Scientist: How does a nanobody grip a site that combines exposed strands, a nonpolar patch of helix and scattered acidic side chains? The target is an XRE family transcriptional regulator.

Target sequence: MKLTALAERTGNWWAIEVPEVPGLFTQVKRLGQVDAMVRDAAAALIGEPEDSFDVDIQPQIPETVAELIDHAKQLTEEAGKVQRNASMETKKAATLLQQEGMTVRDIGVVMGVSYQRISQILAD

Starting nanobody: QVQLVESGGGLVQAGGSLRLSCAASGFTFSDYAMAWYRQAPGKEREWVAAILPSSSRTKYADSVKGRFTISRDNAKNTVYLQMNSLKPEDTAVYYCYVFLLGGYWGQGTQVTVSA

Computed backbone of the complex, before any changes:
Amino acid sequence: MKLTALAERTGNWWAIEVPEVPGLFTQVKRLGQVDAMVRDAAAALIGEPEDSFDVDIQPQIPETVAELIDHAKQLTEEAGKVQRNASMETKKAATLLQQEGMTVRDIGVVMGVSYQRISQILAD
Amino acid sequence: QVQLVESGGGLVQAGGSLRLSCAASGFTFSDYAMAWYRQAPGKEREWVAAILPSSSRTKYADSVKGRFTISRDNAKNTVYLQMNSLKPEDTAVYYCYVFLLGGYWGQGTQVTVSA
Repeated sequence: MKLTALAERTGNWWAIEVPEVPGLFTQVKRLGQVDAMVRDAAAALIGEPEDSFDVDIQPQIPETVAELIDHAKQLTEEAGKVQRNASMETKKAATLLQQEGMTVRDIGVVMGVSYQRISQILAD
Repeated sequence: QVQLVESGGGLVQAGGSLRLSCAASGFTFSDYAMAWYRQAPGKEREWVAAILPSSSRTKYADSVKGRFTISRDNAKNTVYLQMNSLKPEDTAVYYCYVFLLGGYWGQGTQVTVSA
């Protein structure tokens, strides 16, 4: 059974509400305590084993903060894509220059990369 | 050891009022949410009300909103249920529950509302 644990910051506590289990309204000091507390309370209240639940913890944070977190994750993902593309283009360029007969030292000067790094790229 | 003891139940006419108490011991009362549940003969146990310790946040089942008030006195380690405008369908054994790992119930107190 899937349970949604809505966690709202209240003073120094997290208030927990589980809409799927009427009356499950509790609090914990740390988010790491939510899973065990929700499973225990749900088992006691609806009479199913604790391990039969799938607990999805949803901290309720300000929408503006949630948007910033999502945007930061998107930027990190895009930076990863850009880095992978740059590595591919770098290898392609170094390979073509080597086929022209250039030494790794000269390739390094042309590409603005250490010759040790060029040697590493070409040894792939 | 965790102990919850309900009191204040009894027989009351429809439209009347009762106040239930639940005395708690064996744990840090002020750290834990408390709730009232009830069970009528032949029915499943149902939630009535809940209260957080440090925020005075309360929640109620739709069937009791506006009629019942849950409260707590952390100095006395006691949770209360003020029941107003009582109806025959409120007749049940009322149980106190604490949201502590392991889950703990009181022994219950009978509330009977006569027509």

Colleague: It has to cover the nonpolar surface while accommodating the charges. The structures and binding effects here are all computed, not measured, and may be mistaken. Numbering is sequential along each chain, with no antibody scheme. Substitutions are always in the binder, and the residues they touch are the target's.

Scientist: Asp31 in CDR1 rests on target Trp13 and hydrogen-bonds through its backbone to Gln27. Phe99 in CDR3 contacts Leu24, Thr26 and Ala41. With Asp31 to Leu and Phe99 to Thr, should we expect improvement?

Colleague: No, expect a decline. No reliable binding pose emerges, and this trial cannot divide the blame between the substitutions.

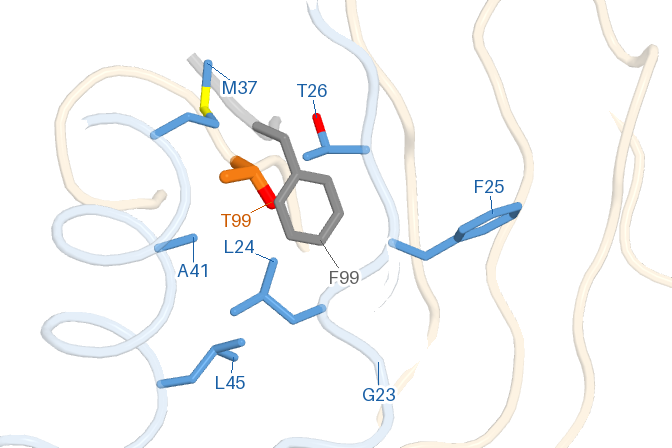
Phe99 to Thr near target Leu24, Thr26 and Ala41, with the old side chain gray, the new one orange and target residues blue. Here and below, any dashes link polar atoms that lie close in one sampled model; a bond that most other predictions lack is treated as absent in the text.

Scientist: Leu52 in CDR2 lies against target Ala15, Phe25 and Thr26. Is Leu52 to Arg expected to increase affinity?

Colleague: No, a decrease is expected. Arginine gains a salt bridge to Glu17 and a hydrogen bond to the Ile16 backbone, but loses Thr26. Those polar bonds probably don't repay replacing leucine's compact, nonpolar fit.

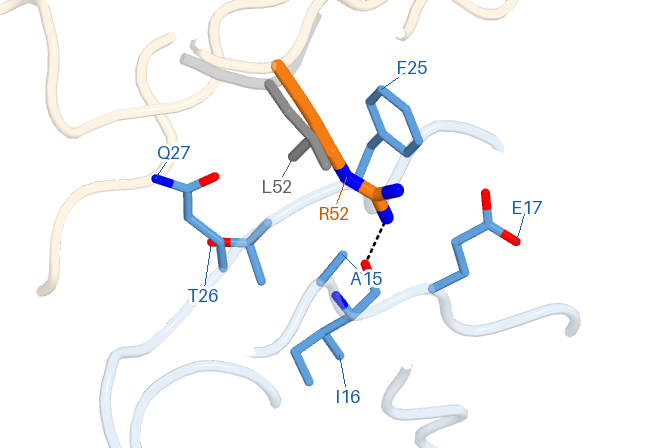
Leu52 to Arg beside target Ala15, Ile16, Glu17 and Phe25.

Scientist: Thr58 in CDR2 grazes target Phe25. Would Thr58 to Ser, with Phe99 to Tyr, make a stronger or weaker binder?

Colleague: Weaker, by prediction. The model cannot place it confidently, so there are no trustworthy contacts to explain why.

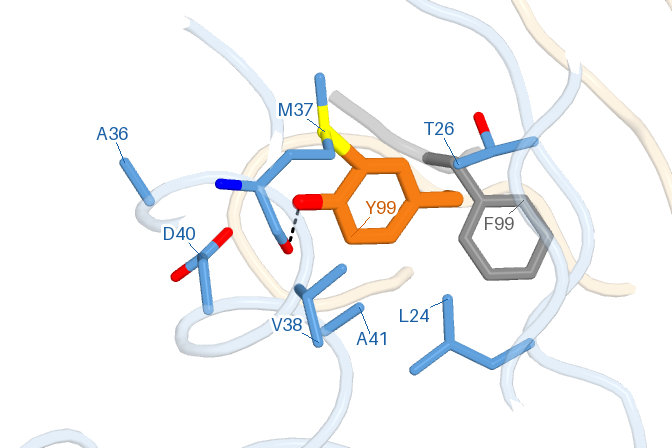
Phe99 to Tyr near target Leu24, Thr26 and Ala41.

Scientist: If we introduce only Phe99 to Leu, keeping a nonpolar group by target Leu24 and Ala41, should the binder improve?

Colleague: No, expect a large decline, with no dependable pose. Leucine may lack the reach and flat face to span strand and helix.

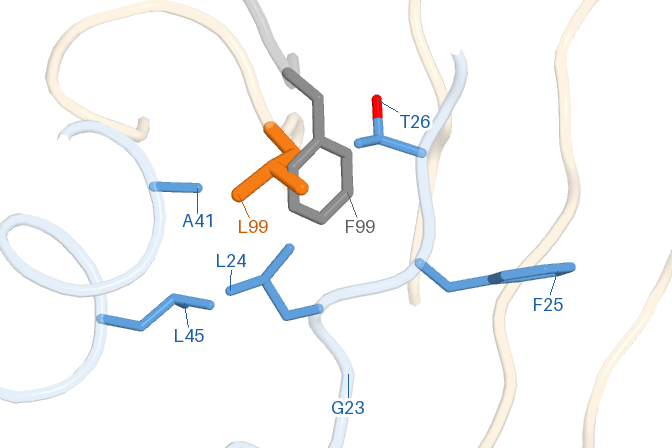
Phe99 to Leu near target Leu24, Thr26 and Ala41.

Scientist: Gly102 in CDR3 makes a backbone hydrogen bond to target Asp40. Is Gly102 to Arg expected to raise affinity?

Colleague: No, a steep fall is expected, and the pose becomes uncertain. A nearby opposite charge is apparently no guarantee of a gain.

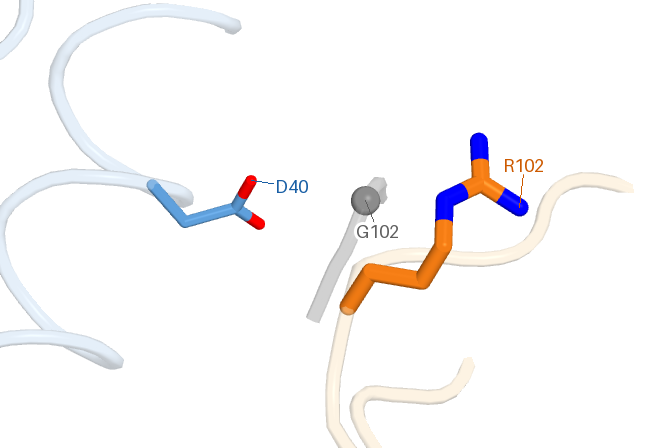
Gly102 to Arg beside target Asp40.

Scientist: What about Phe99 to Thr alone, replacing the ring against target Leu24, Thr26 and Ala41: stronger or weaker?

Colleague: Much weaker in the prediction, without a credible pose. A short, polar side chain probably leaves that patch uncovered.

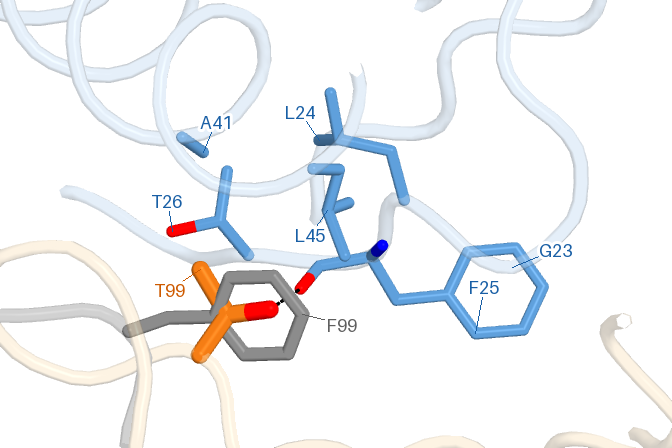
Phe99 to Thr near target Leu24, Phe25, Thr26 and Ala41.

Scientist: Leu101 in CDR3 touches Met37 and Asp40 on the target helix. With Phe99 to Tyr and Leu101 to Phe, should we expect improvement?

Colleague: No, expect a decline. Tyr99 keeps Thr26 and Ala41 but loses Leu24, while Phe101 only brushes Asp40. Poorer packing at either position could be responsible.

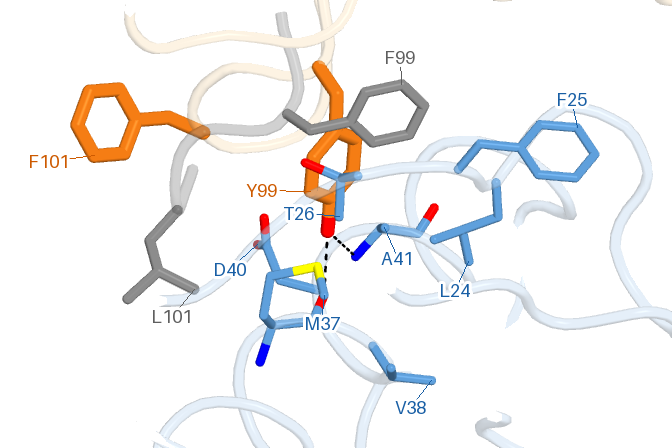
Phe99 to Tyr and Leu101 to Phe near target Thr26, Met37, Asp40 and Ala41.

Scientist: Ser54 in CDR2 skims target Trp13 and Gln27. Is Ser54 to Leu, with Phe99 to Tyr, expected to increase affinity?

Colleague: No, a large decrease is expected, and no convincing complex forms. Tyr99 is common to three losing pairs, which is suggestive, though none isolates it.

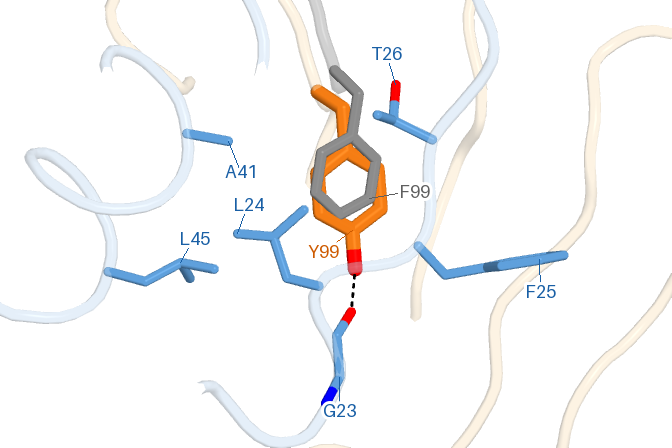
Phe99 to Tyr near target Gly23, Leu24, Thr26 and Ala41.

Scientist: Would Ser54 to Gly, at that same light contact, be stronger or weaker?

Colleague: Neither, it is predicted to be comparable. Glycine still skims Gln27, and binder Phe99 slips off Ala41. Serine's side chain seems to contribute little, and the starting design remains the running best.

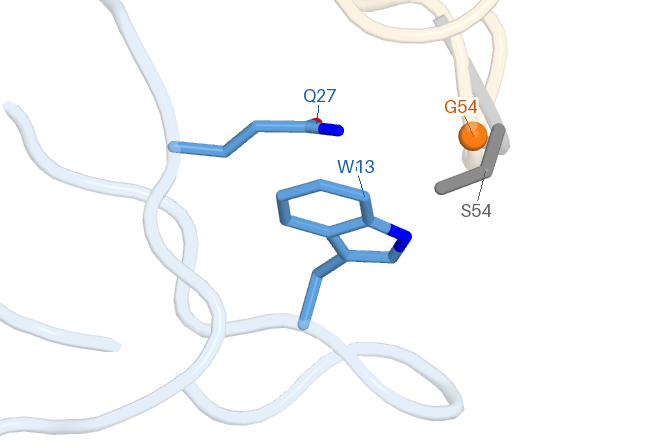
Ser54 to Gly beside target Trp13 and Gln27.

Scientist: Ala33 in CDR1 sits against target Thr26. If we introduce Ala33 to Met, should the binder improve?

Colleague: No, expect a sharp decline, with no secure placement. There is probably too little room against the strand for a long side chain.

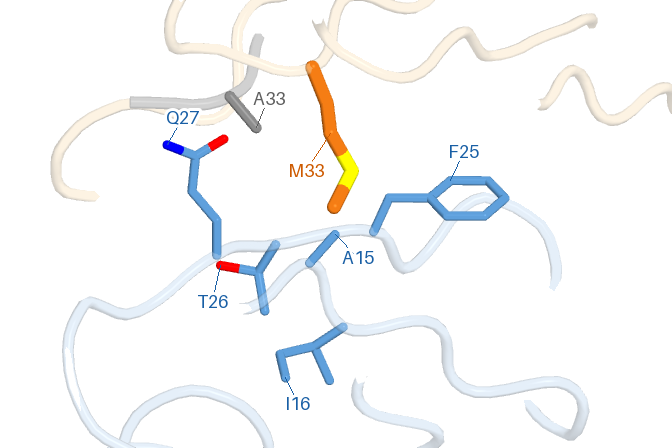
Ala33 to Met near target Phe25, Thr26 and Gln27.

Scientist: Tyr97 in CDR3 covers Ala44 on the target helix. Is Tyr97 to Asn expected to increase affinity?

Colleague: No, a large decrease is expected, and the pose is unresolved. A small polar amide is probably poor cover for this nonpolar surface.

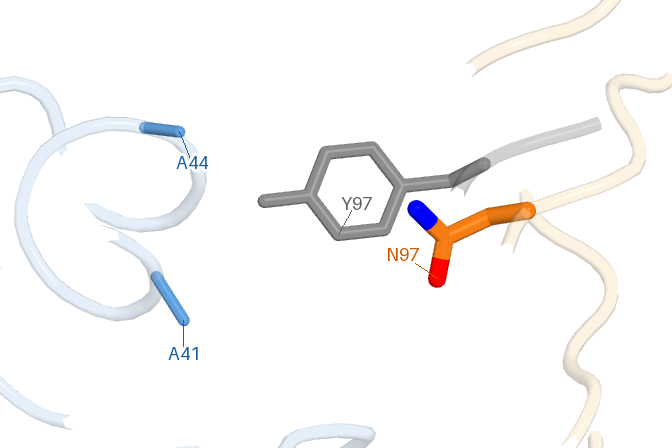
Tyr97 to Asn near target Ala41 and Ala44.

Scientist: Would Leu101 to Lys, replacing the leucine against target Met37 and Asp40, be stronger or weaker?

Colleague: Stronger, as predicted, and it becomes the running best. Yet lysine only grazes Asp40, and binder Phe99 loses Ala41, so contacts don't explain the gain. A positive charge may suit the acidic surroundings, but no salt bridge appears.

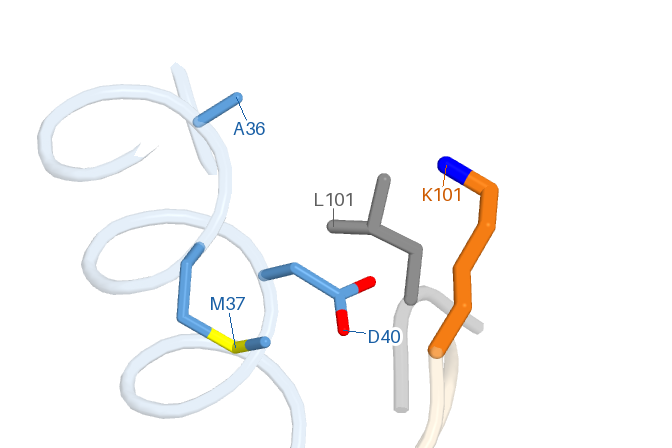
Leu101 to Lys near target Met37 and Asp40.

Scientist: In that design, Tyr97 leans on target Leu45. With Tyr97 to Phe, should we expect improvement?

Colleague: No, expect no meaningful change. Phenylalanine keeps the Leu45 contact, suggesting the hydroxyl is dispensable. The running best retains tyrosine.

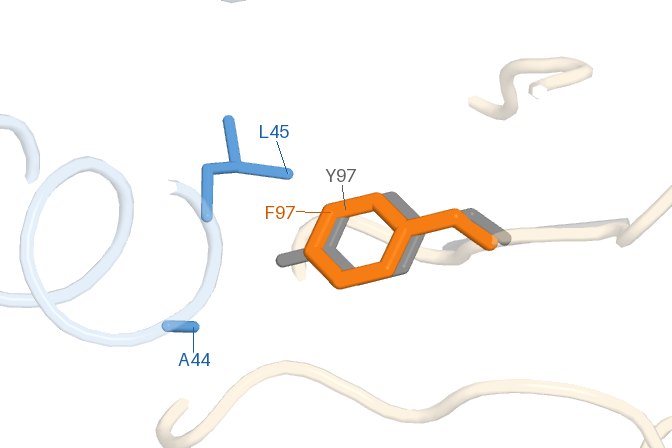
Tyr97 to Phe beside target Ala44 and Leu45.

Scientist: Is Tyr97 to Leu, against the same Leu45, expected to increase affinity?

Colleague: No, a decrease is expected. Leucine still touches Leu45, binder Phe99 gains Ala41 and Leu45, and binder Tyr37 hydrogen-bonds to the Pro22 backbone. The extra contacts don't account for a loss, but a broad ring may simply cover the helix better.

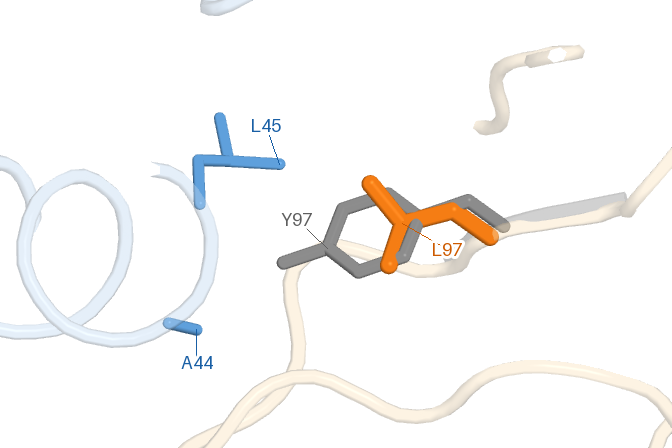
Tyr97 to Leu beside target Ala44 and Leu45.

Scientist: Pro53 in CDR2 rests on target Gln27. Would Pro53 to Gly, together with Tyr97 to Phe, be stronger or weaker?

Colleague: Stronger in the model, and both enter the running best. Gly53 makes a backbone hydrogen bond to Gln27, Phe97 keeps Leu45, and binder Phe99 regains Ala41. Since Phe97 alone is neutral, glycine probably drives the gain, perhaps by supplying the backbone NH that proline lacks.

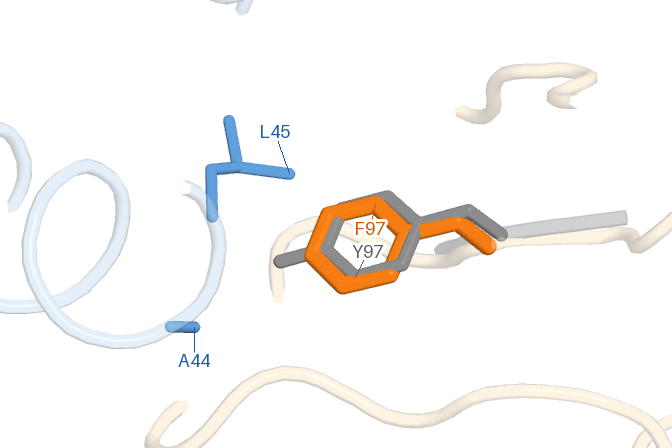
Tyr97 to Phe with target Ala44 and Leu45.

Scientist: Leu100 in CDR3 hardly reaches target Asp40. If we introduce Leu100 to Gly, should the binder improve?

Colleague: Yes, improvement is expected, and it joins the running best. Glycine only brushes Met37 and Asp40, while binder Phe97 adds Ala44 and Phe99 loses Ala41. Shedding a little-used side chain may let the loop settle against the helix.

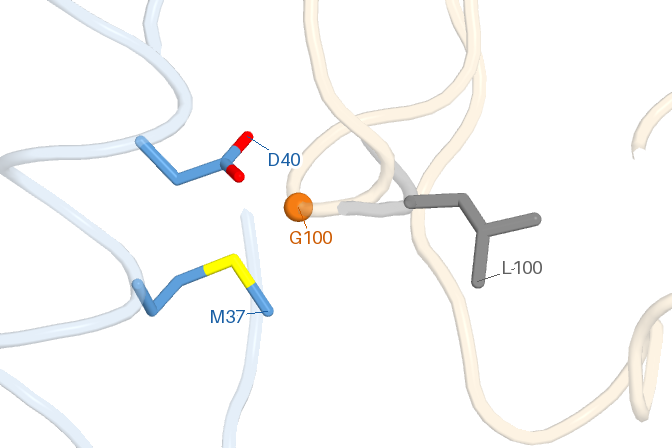
Leu100 to Gly near target Met37 and Asp40.

Scientist: Phe99 now contacts target Gly23, Leu24 and Thr26, with Gly100 close to the helix. Are Phe99 to Tyr and Gly100 to Trp together expected to increase affinity?

Colleague: No, a large decrease is expected. Tyr99 hydrogen-bonds to the Gly23 backbone and touches Thr26, Ala41 and Leu45, but leaves Leu24. Trp100 finds no lasting partner. Binder Arg57 loses a hydrogen bond to Thr10, and Phe97 loses Ala44. Either substitution could be shifting the interface.

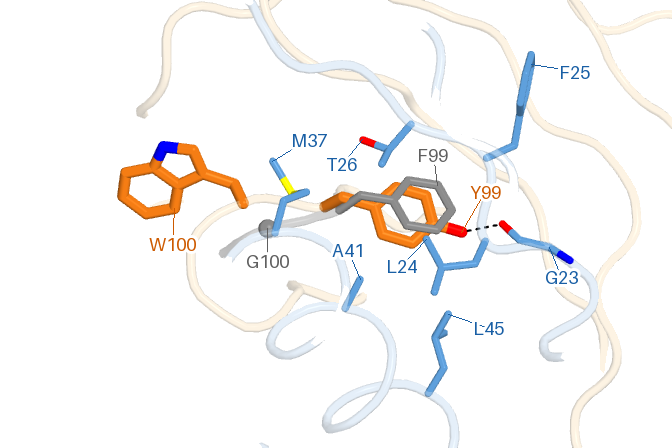
Phe99 to Tyr and Gly100 to Trp near target Gly23, Leu24, Thr26 and Met37.

Scientist: Tyr32 in CDR1 lies on target Met37, and Gly102 still bonds to Asp40. Would Tyr32 to His with Gly102 to Arg be stronger or weaker?

Colleague: Neither, the prediction is comparable, so neither is kept. His32 leaves Met37 and grazes Gln27, while Arg102 retains the backbone bond to Asp40. Binder Tyr37 gains a hydrogen bond to the Pro22 backbone, and Phe99 regains Ala41. Arginine's earlier cost thus seems to depend on context, perhaps the altered loop or His32.

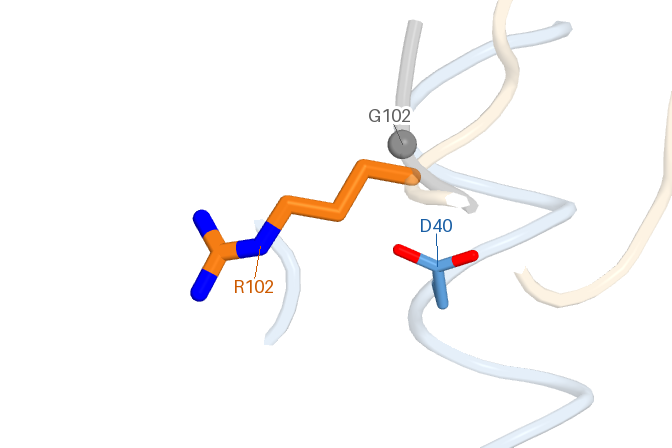
Gly102 to Arg with target Asp40.

Scientist: Which design is best overall?

Colleague: The one carrying Pro53 to Gly, Tyr97 to Phe, Leu100 to Gly and Leu101 to Lys. It is predicted to bind far better than the start, with a confidently modelled interface.

Final nanobody: QVQLVESGGGLVQAGGSLRLSCAASGFTFSDYAMAWYRQAPGKEREWVAAILGSSSRTKYADSVKGRFTISRDNAKNTVYLQMNSLKPEDTAVYYCFVFGKGGYWGQGTQVTVSA

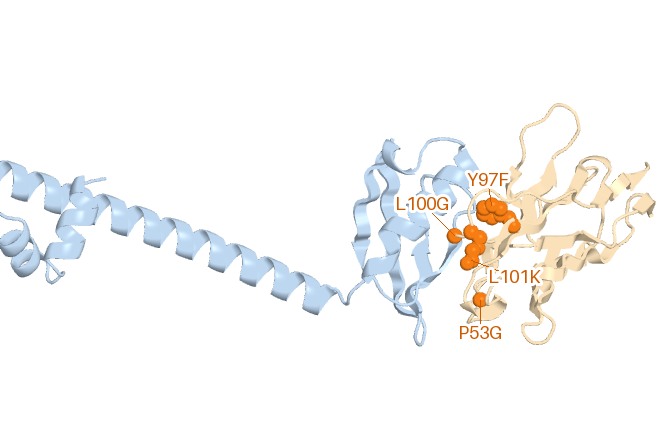
The final complex, with the target pale blue, the binder pale orange and side chains that differ from the start as orange spheres.

Scientist: So what does this target want from a binder?

Colleague: The predictions favor phenylalanine at binder position 99, over target Gly23, Leu24 and Thr26, and an aromatic ring at 97, over Ala44 and Leu45. Along the strands, they favor a small Ala33, a nonpolar Leu52 and a Gly53 whose backbone bonds to Gln27. Near Asp40, they favor Gly100 and Lys101, with the backbones of 101 and 102 providing hydrogen bonds.

The modelled interface also uses the binder's framework, with Trp47 on target Pro22 and Gly23, and Tyr37 and Trp105 on Leu45. Binder Arg57 and Lys59 form salt bridges to target Glu8 and Glu17, though no trial probes these five positions.

The predictions argue against removing the rings at 97 or 99, crowding position 33, or trading nonpolar packing at 52 for a salt bridge. Tyrosine at 99 is also suspect, though it appears only alongside other substitutions.